# Antibody Fv substitutions against bacterial dihydroorotate dehydrogenase

Target, bacterial dihydroorotate dehydrogenase: MTDERTKMNATIYKIVPALLWQEARRAGQFAGAPIDLADGFIHFSTHDQVAETAARHFEGQTDLLLVAVDADALGDKLVYEPSRGGALFPHLYAPLTLDAVRWEKPLPLGADGKHIFPELAP

Starting Fv: VH: EVQLVQSGAEVKKPGESLKISCKASGYSFTSYLIGWVRQMPGKGLEWMGIIIPRLSIIRYSPSFQGQVTISADKSISTAYLQWSSLKASDTAMYYCARTTHEDKDYDYWGQGTLVTVSS VL: DIQMTQSPSSLSASVGDRVTITCQASQDISKFLNWYQQKPGKAPKLLIYDASKLQTGVPSRFSGSGSGTDFTLTISSLQPEDIATYYCQQSVGLYSATFGQGTKVEIK

The predicted pose of the binder on its target:
């Protein structure tokens, strides 16, 4: 069965401190979090990767946003590169322009120490 | 299988140039990164630098900046480490190793290239 | 830069002994700490990543623990083939890998 939204809509996700994202909104683009700048590309996660990203990289952190991004809007500077186990992660070798952003939502820390995710699109 | 095969041992004199190689097979060369690690005789491992072959992005440890040149030839899946003028203190084992953008551990290593620099 | 200090620098133990090696980072590195085994005359081999996860093919007698600044590699029952030098390595950033000085493990 083909879902037309799946064909036209490839969403990827960035977890970012709210203050850093506020700076991006003022600048008109997001150049990257400190790790993105250090590594030379913006790290993203797919819907099935982002919970692990939160657990591995953002454990215990508050004041985070989850930013949903239209992957198709990013062009050929978005590449998928393998991890240790072969799974492909989206990496953007350019600043993220804000017109590619689909939505921004709070990513609160739950009582069990895990972040609480909104509904995620594939 | 993933393999990194390095060029053979070298015996050189101070002042000579040298370029050693690390040929990758069993995976998509441009999808992964190659780092270089020095091990001086009887000593530990020292990270020298890394290349992202797809973009030709190269970064060096501060201790090795200006001391060596890291490069790659994507068409033959090969990374290189080279010196324009060897010193006796460059005598060491040199390893290449593969890492990923996300995990940053080095999961596959070459067999090493022994470089001996002596008069 | 993040410095990694291992202890002990060497140790000698009997087959079957429990062996513990420690690694201390100069600053909080969360769980971004890897362990490598280098047998005599061989290239290093990844044993443990993310402080505690075993690499594929690594025997279950190896385990890792810790987070923040203090990390431990444990061999629950030392075997003759475990003669090696063990290195920790921080993996916080792509361009800043730092290894500990190593711990040489021998059988007495």
């Amino acid at each position: 069965m083909t879902d037309e939204r799946t064909k036209m809509n490839a969403t990827i996700y960035k977890i970012v401190p709210a203050l850093l994202w506020q700076e991006a909104r003022r600048a008109g683009q997001f150049a990257g979090a400190p790790i993105d700048l250090a590594d030379g590309f913006i790290h993203f996660s797919t819907h099935d990767q982002v919970a692990e990203t939160a657990a591995r990289h953002f454990e215990g952190q508050t004041d985070l946003l989850l930013v949903a991004v239209d992957a198709d809007a990013l062009g050929d500077k978005l590449v998928y590169e393998p991890s240790r186990g072969g799974a492909l992660f989206p990496h953007l070798y350019a600043p993220l322009t804000l017109d590619a952003v689909r939505w921004e939502k709070p990513l609160p820390l739950g009582a069990d120490g895990k972040h609480i995710f909104p509904e995620l699109a594939p | 299988e993933v393999q990194l095969v390095q060029s053979g041992a070298e015996v050189k004199k101070p002042g000579e140039s040298l370029k050693i190689s690390c040929k990758a097979s069993g995976y998509s060369f441009t999808s992964y990164l190659i780092g270089w690690v020095r091990q001086m005789p009887g000593k530990g491992l020292e990270w020298m630098g890394i290349i992202i072959p797809r973009l030709s992005i190269i970064r060096y440890s501060p201790s090795f900046q200006g001391q060596v040149t890291i490069s790659a030839d994507k068409s033959i899946s090969t990374a290189y480490l080279q010196w324009s003028s060897l010193k006796a203190s460059d005598t060491a084992m040199y390893y290449c190793a593969r890492t990923t953008h996300e995990d940053k551990d080095y999961d596959y290593w070459g067999q090493g290239t022994l470089v001996t620099v002596s008069s | 830069d993040i410095q990694m200090t291992q202890s002990p620098s060497s140790l000698s133990a009997s087959v079957g002994d429990r062996v513990t090696i420690t690694c201390q980072a100069s600053q909080d590195i969360s769980k971004f700490l890897n362990w490598y085994q280098q047998k005599p005359g061989k290239a290093p081999k990844l044993l443990i990543y993310d402080a505690s996860k075993l690499q594929t093919g690594v025997p279950s007698r190896f385990s890792g623990s810790g987070s923040g600044t203090d990390f431990t590699l444990t061999i629950s029952s030392l075997q003759p083939e475990d003669i090696a030098t063990y290195y920790c390595q921080q993996s916080v950033g792509l361009y800043s890998a730092t290894f500990g000085q190593g711990t040489k493990v021998e059988i007495k």

Every structure and binding effect here is a computer prediction, not a measurement.

## Step 1: H:L55I and H:H101T

The predicted effect of H:L55I plus H:H101T on binding is favorable. (H: and L: mark the antibody's heavy and light chains, target residues have no prefix, and numbering is sequential along each chain.)

In CDR-H2, H:I55 packs against Y93 just as leucine did. In CDR-H3, H:T101 keeps histidine's packing on F41 and E81 and its hydrogen bond to E81. It loses the bond to Y93 and hydrogen-bonds to H91 instead of packing on it. A smaller polar residue may fit better here, though the two effects can't be separated. Both substitutions carry forward.

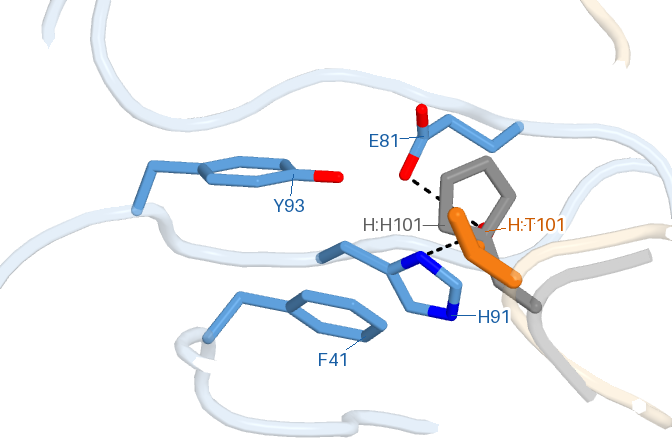
H:H101T beside F41, E81, H91 and Y93, with the old side chain gray, the new one orange and target residues blue. Only one of the repeated predictions is pictured each time, with dashes for its possible hydrogen bonds; the description keeps to bonds found in a majority of the models.

## Step 2: H:T100D and L:G93Y

Given H:T100D and L:G93Y, the Fv is predicted to bind better. In CDR-H3, H:D100 stays against S83 but lets go of P82. In CDR-L3, glycine only grazed D39, whereas L:Y93 lies against I35 and A38. Covering that nonpolar patch is a plausible source of the gain, but neither change is tested alone. Both join the running best.

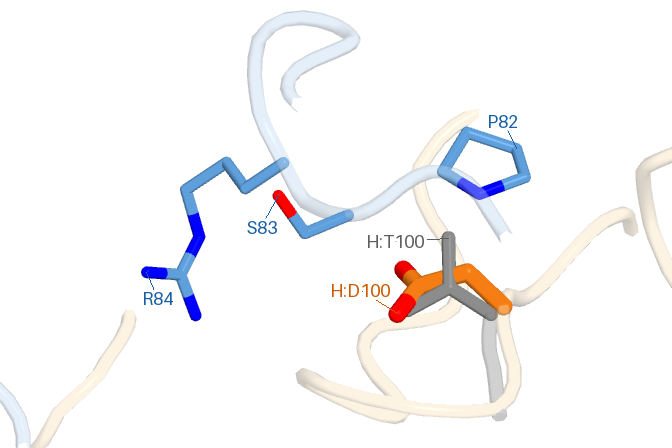
H:T100D with P82, S83 and R84.

## Step 3: L:Y95W

The L:Y95W variant shows reduced binding in the prediction. Tryptophan keeps this CDR-L3 position's packing on D39 and adds hydrogen bonds to the backbone of A38 and D39. That looks like a gain, so the contacts don't explain the loss. Tyrosine stays.

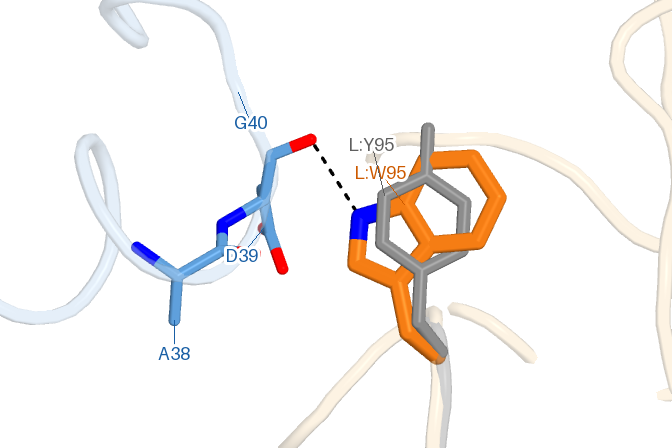
L:Y95W with A38, D39 and G40.

## Step 4: L:F32L and L:D50Q

With L:F32L and L:D50Q in place, predicted binding falls. In CDR-L1, L:F32 rested on R56 and H57, while leucine reaches only H57. In CDR-L2, L:D50 formed salt bridges with R56 and R84, while neutral glutamine hardly reaches R56. H:D103 also loses its bridge to R84. New hydrogen bonds from L:Y49 and L:Q55 to R84 apparently don't make up for this, and neither substitution is kept.

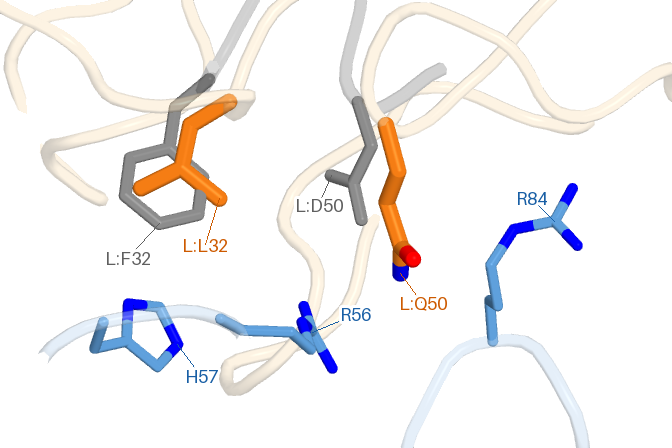
L:F32L and L:D50Q with R56, H57 and R84.

## Step 5: H:T101H and H:K104Y

The variant with H:T101H and H:K104Y is modelled as a badly compromised binder. The restored histidine packs on F41, E81 and H91 without threonine's hydrogen bonds. Further along CDR-H3, tyrosine replaces lysine's salt bridge to D39 with a hydrogen bond, and L:L94 loses its backbone bond to D39. Either the added bulk or the lost charge could be responsible. The running best stands.

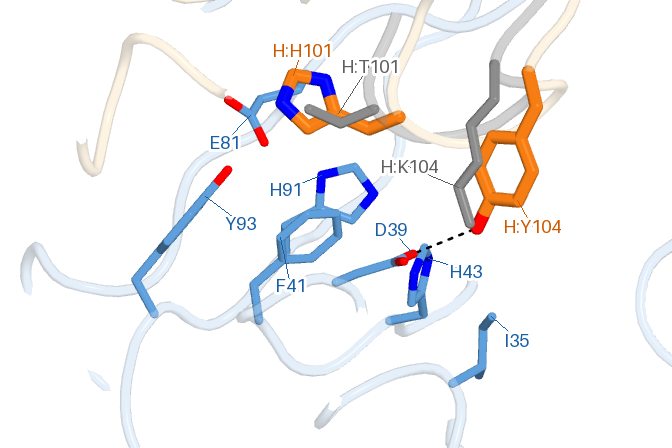
H:T101H and H:K104Y with I35, D39, F41, H43, E81, H91 and Y93.

## Step 6: H:E102Y

The computed effect of H:E102Y is strongly unfavorable. This CDR-H3 glutamate hydrogen-bonds to H43 and H91 while packing on S83 and F89. Tyrosine keeps the packing but loses the bonds. The histidines probably favor a carboxylate, which can accept hydrogen bonds from both in a way a bulky phenol can't easily copy. Glutamate stays.

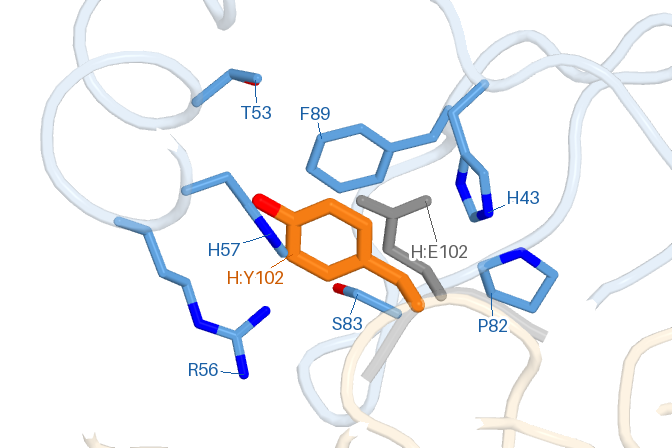
H:E102Y with H43, T53, R56, H57, P82, S83 and F89.

## Step 7: H:T101H and L:V92A

If the Fv gets H:T101H and L:V92A, it is expected to bind far worse. Histidine bonds to E81 this time, but still lacks threonine's bond to H91. In CDR-L3, valine and alanine alike only brush I35. Together with steps 1 and 5, this casts suspicion on histidine, although alanine could affect the loop's shape. Both are dropped.

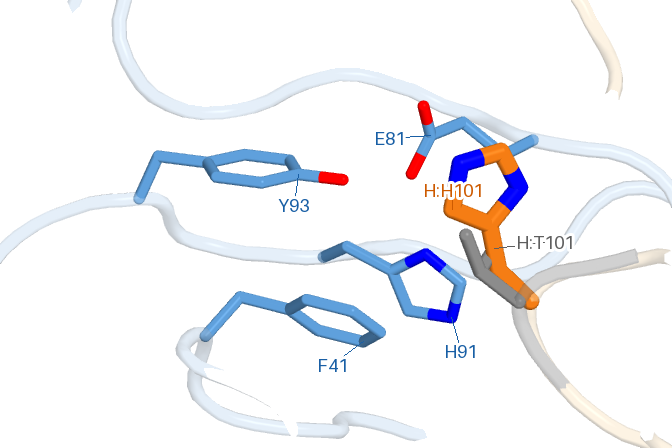
H:T101H with F41, E81, H91 and Y93.

## Step 8: H:I52N

The H:I52N variant shows improved predicted binding. Neither residue at this CDR-H2 position makes steady contact with the target, so the effect is presumably indirect, perhaps through loop shape. H:Y32 gains a hydrogen bond to the S83 backbone, H:R54 now packs on Y93, and H:D105 packs on R84. Meanwhile, H:T101 loses its bond to E81 and L:D50 its bridge to R84. This becomes the running best.

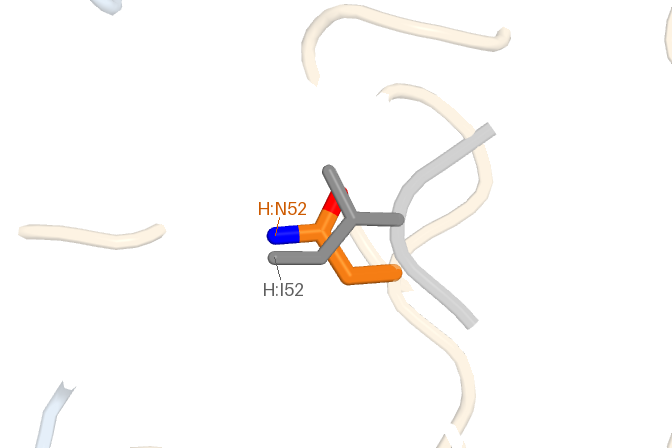
H:I52N, with no target residue close enough to be drawn.

## Step 9: H:R54I and L:L94R

With H:R54I and L:L94R, computed binding falls sharply. Isoleucine preserves the CDR-H2 packing on V79 and Y93, but not arginine's salt bridge to E81 or hydrogen bond to Y93. In CDR-L3, L:R94 gains a salt bridge to D39 and loses leucine's backbone bond to it. Since H:K104 already pairs with D39, the new charge may add little, while E81 loses its charged partner. Neither change is kept.

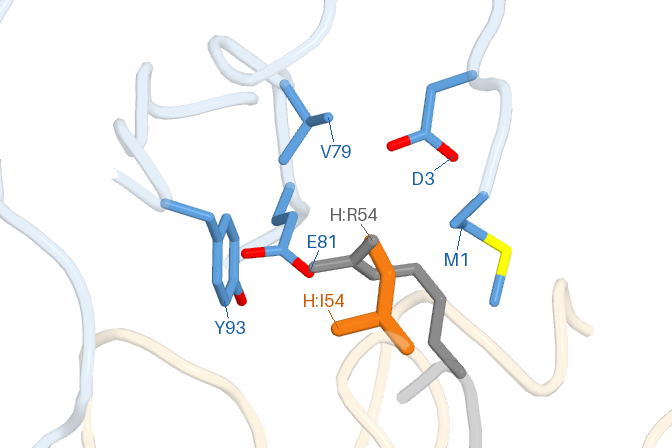
H:R54I with M1, D3, V79, E81 and Y93.

## Step 10: L:D50Q and L:V92F

The variant with L:D50Q and L:V92F is predicted to be a much poorer binder. L:F92 packs on I35, which valine only brushed. L:Q50 touches R56 without a salt bridge, L:K53 now sits near that like charge, and H:D103 again loses its bridge to R84. The echo of step 4 suggests that the negative charge matters, though phenylalanine may share the blame. Both are discarded.

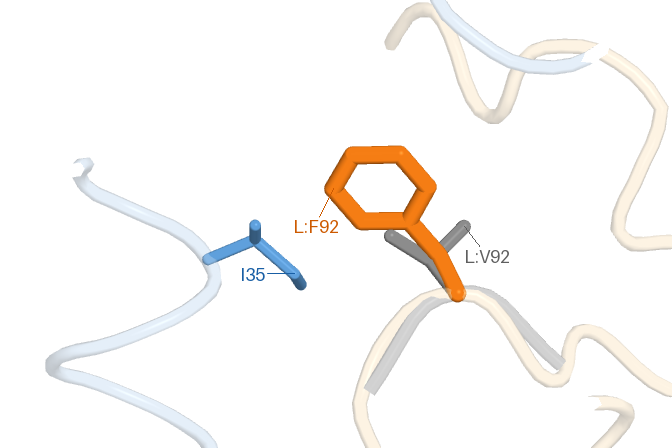
L:V92F with I35.

## Step 11: H:Y32R and L:Y49Q

The predicted effect of H:Y32R with L:Y49Q is highly unfavorable. Beforehand, H:Y32 in CDR-H1 packed on P82 and bonded to the S83 backbone, while framework residue L:Y49 lay against R84. The variant has no reliable pose, so its contacts are unknown. Repulsion between the new arginine and R84 is only a guess. Both tyrosines stay.

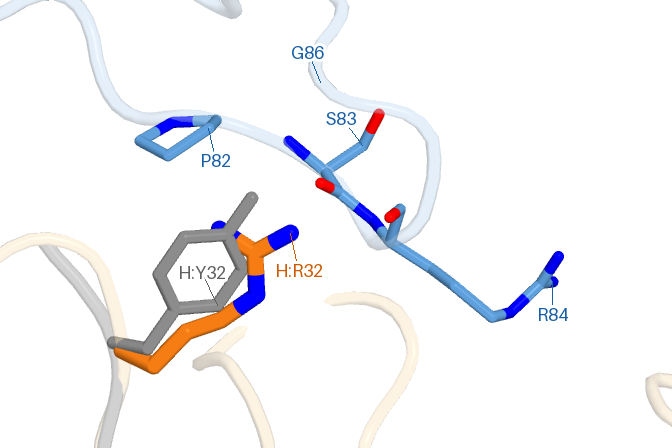
H:Y32R, laid onto the earlier design's pose, with P82, S83, R84 and G86.

## Step 12: H:Y32N

Given H:Y32N alone, the Fv is expected to bind about as well as the running best. Asparagine scarcely touches P82 and loses the S83 bond, while H:T101 regains its bond to E81. The tyrosine seems dispensable, so its removal alone probably doesn't explain step 11. The running best is unchanged.

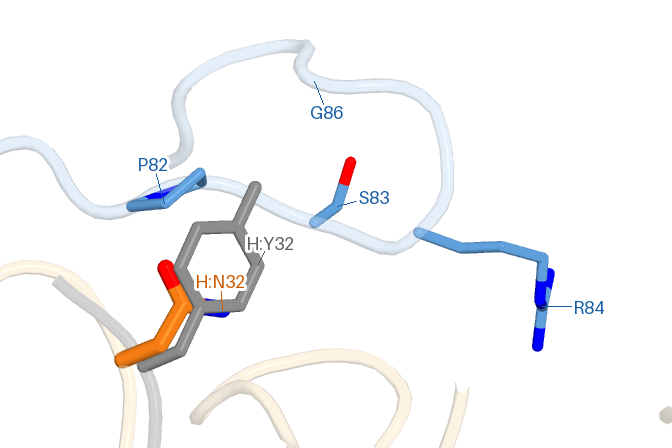
H:Y32N with P82, S83, R84 and G86.

## Step 13: H:T101V

The H:T101V variant shows weaker predicted binding. Valine, which has a methyl in place of threonine's hydroxyl, extends the packing from F41 to E81 and H91. Elsewhere, the H:Y32 bond to S83 and the L:L94 bond to D39 disappear. A nonpolar group may sit poorly beside E81 and H91, but this is tentative because threonine makes no steady hydrogen bond to them in the running best. Threonine stays.

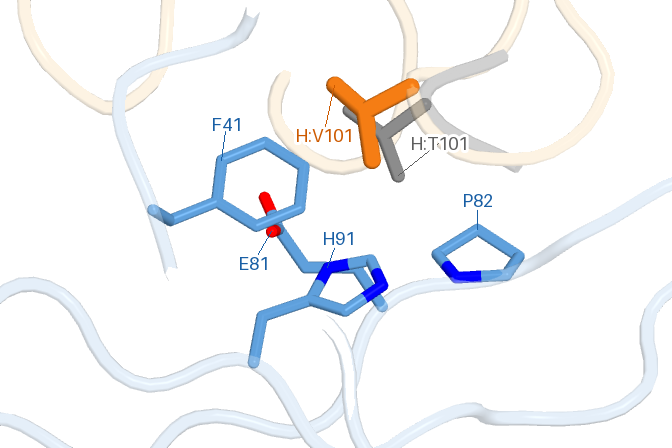
H:T101V with F41, E81, P82 and H91.

## Step 14: L:F32L and L:Y49L

With L:F32L and L:Y49L in place, modelled binding stays about level. L:L32 retains the packing on R56 and H57, and L:L49 that on R84. Aromatic rings appear unnecessary here, which makes L:D50Q the likelier cause of the loss in step 4. The pair is not adopted.

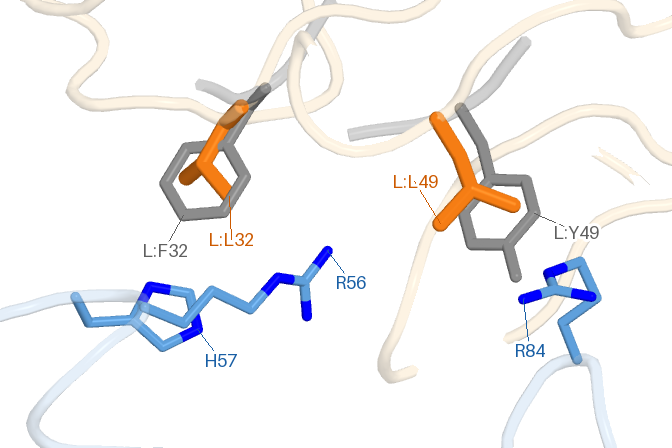
L:F32L and L:Y49L with R56, H57 and R84.

## The best design

The best design comes from step 8 and carries H:I52N, H:L55I, H:T100D, H:H101T and L:G93Y. It is predicted to bind far better than the start, with a confidently modelled interface.

Its sequence: VH: EVQLVQSGAEVKKPGESLKISCKASGYSFTSYLIGWVRQMPGKGLEWMGIINPRISIIRYSPSFQGQVTISADKSISTAYLQWSSLKASDTAMYYCARTDTEDKDYDYWGQGTLVTVSS VL: DIQMTQSPSSLSASVGDRVTITCQASQDISKFLNWYQQKPGKAPKLLIYDASKLQTGVPSRFSGSGSGTDFTLTISSLQPEDIATYYCQQSVYLYSATFGQGTKVEIK

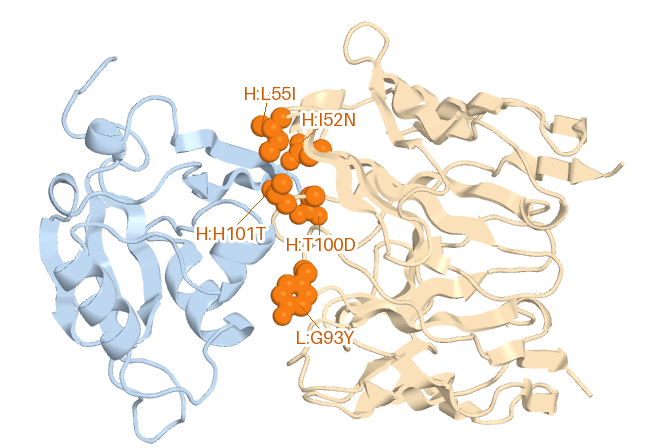
The whole final complex, with the target pale blue, the binder pale orange and side chains that differ from the start as orange spheres.

## What this target wants

The predictions favor a polar, charge-matched interface centered on CDR-H3. The clearest case is H:E102, bonding to H43 and H91. Beside it, they favor small, polar threonine at H:101 over valine and probably histidine.

They also favor acids facing R56 and R84 (H:D103, H:D105 and L:D50), H:K104 opposite D39, and H:R54 opposite E81. That evidence is less direct, since H:D103 and H:D105 are never varied and the others change only in pairs.

Around this core, the favored design covers I35 and A38 with L:Y93, packs H:I55 on Y93, keeps tyrosine rather than tryptophan at L:95, and has asparagine at the noncontacting H:52. H:32 tolerates asparagine, and L:32 and L:49 together tolerate leucine.

The predictions argue against giving up established charge pairs or the bonds to the target's histidines, and against assuming that more contact means a better design.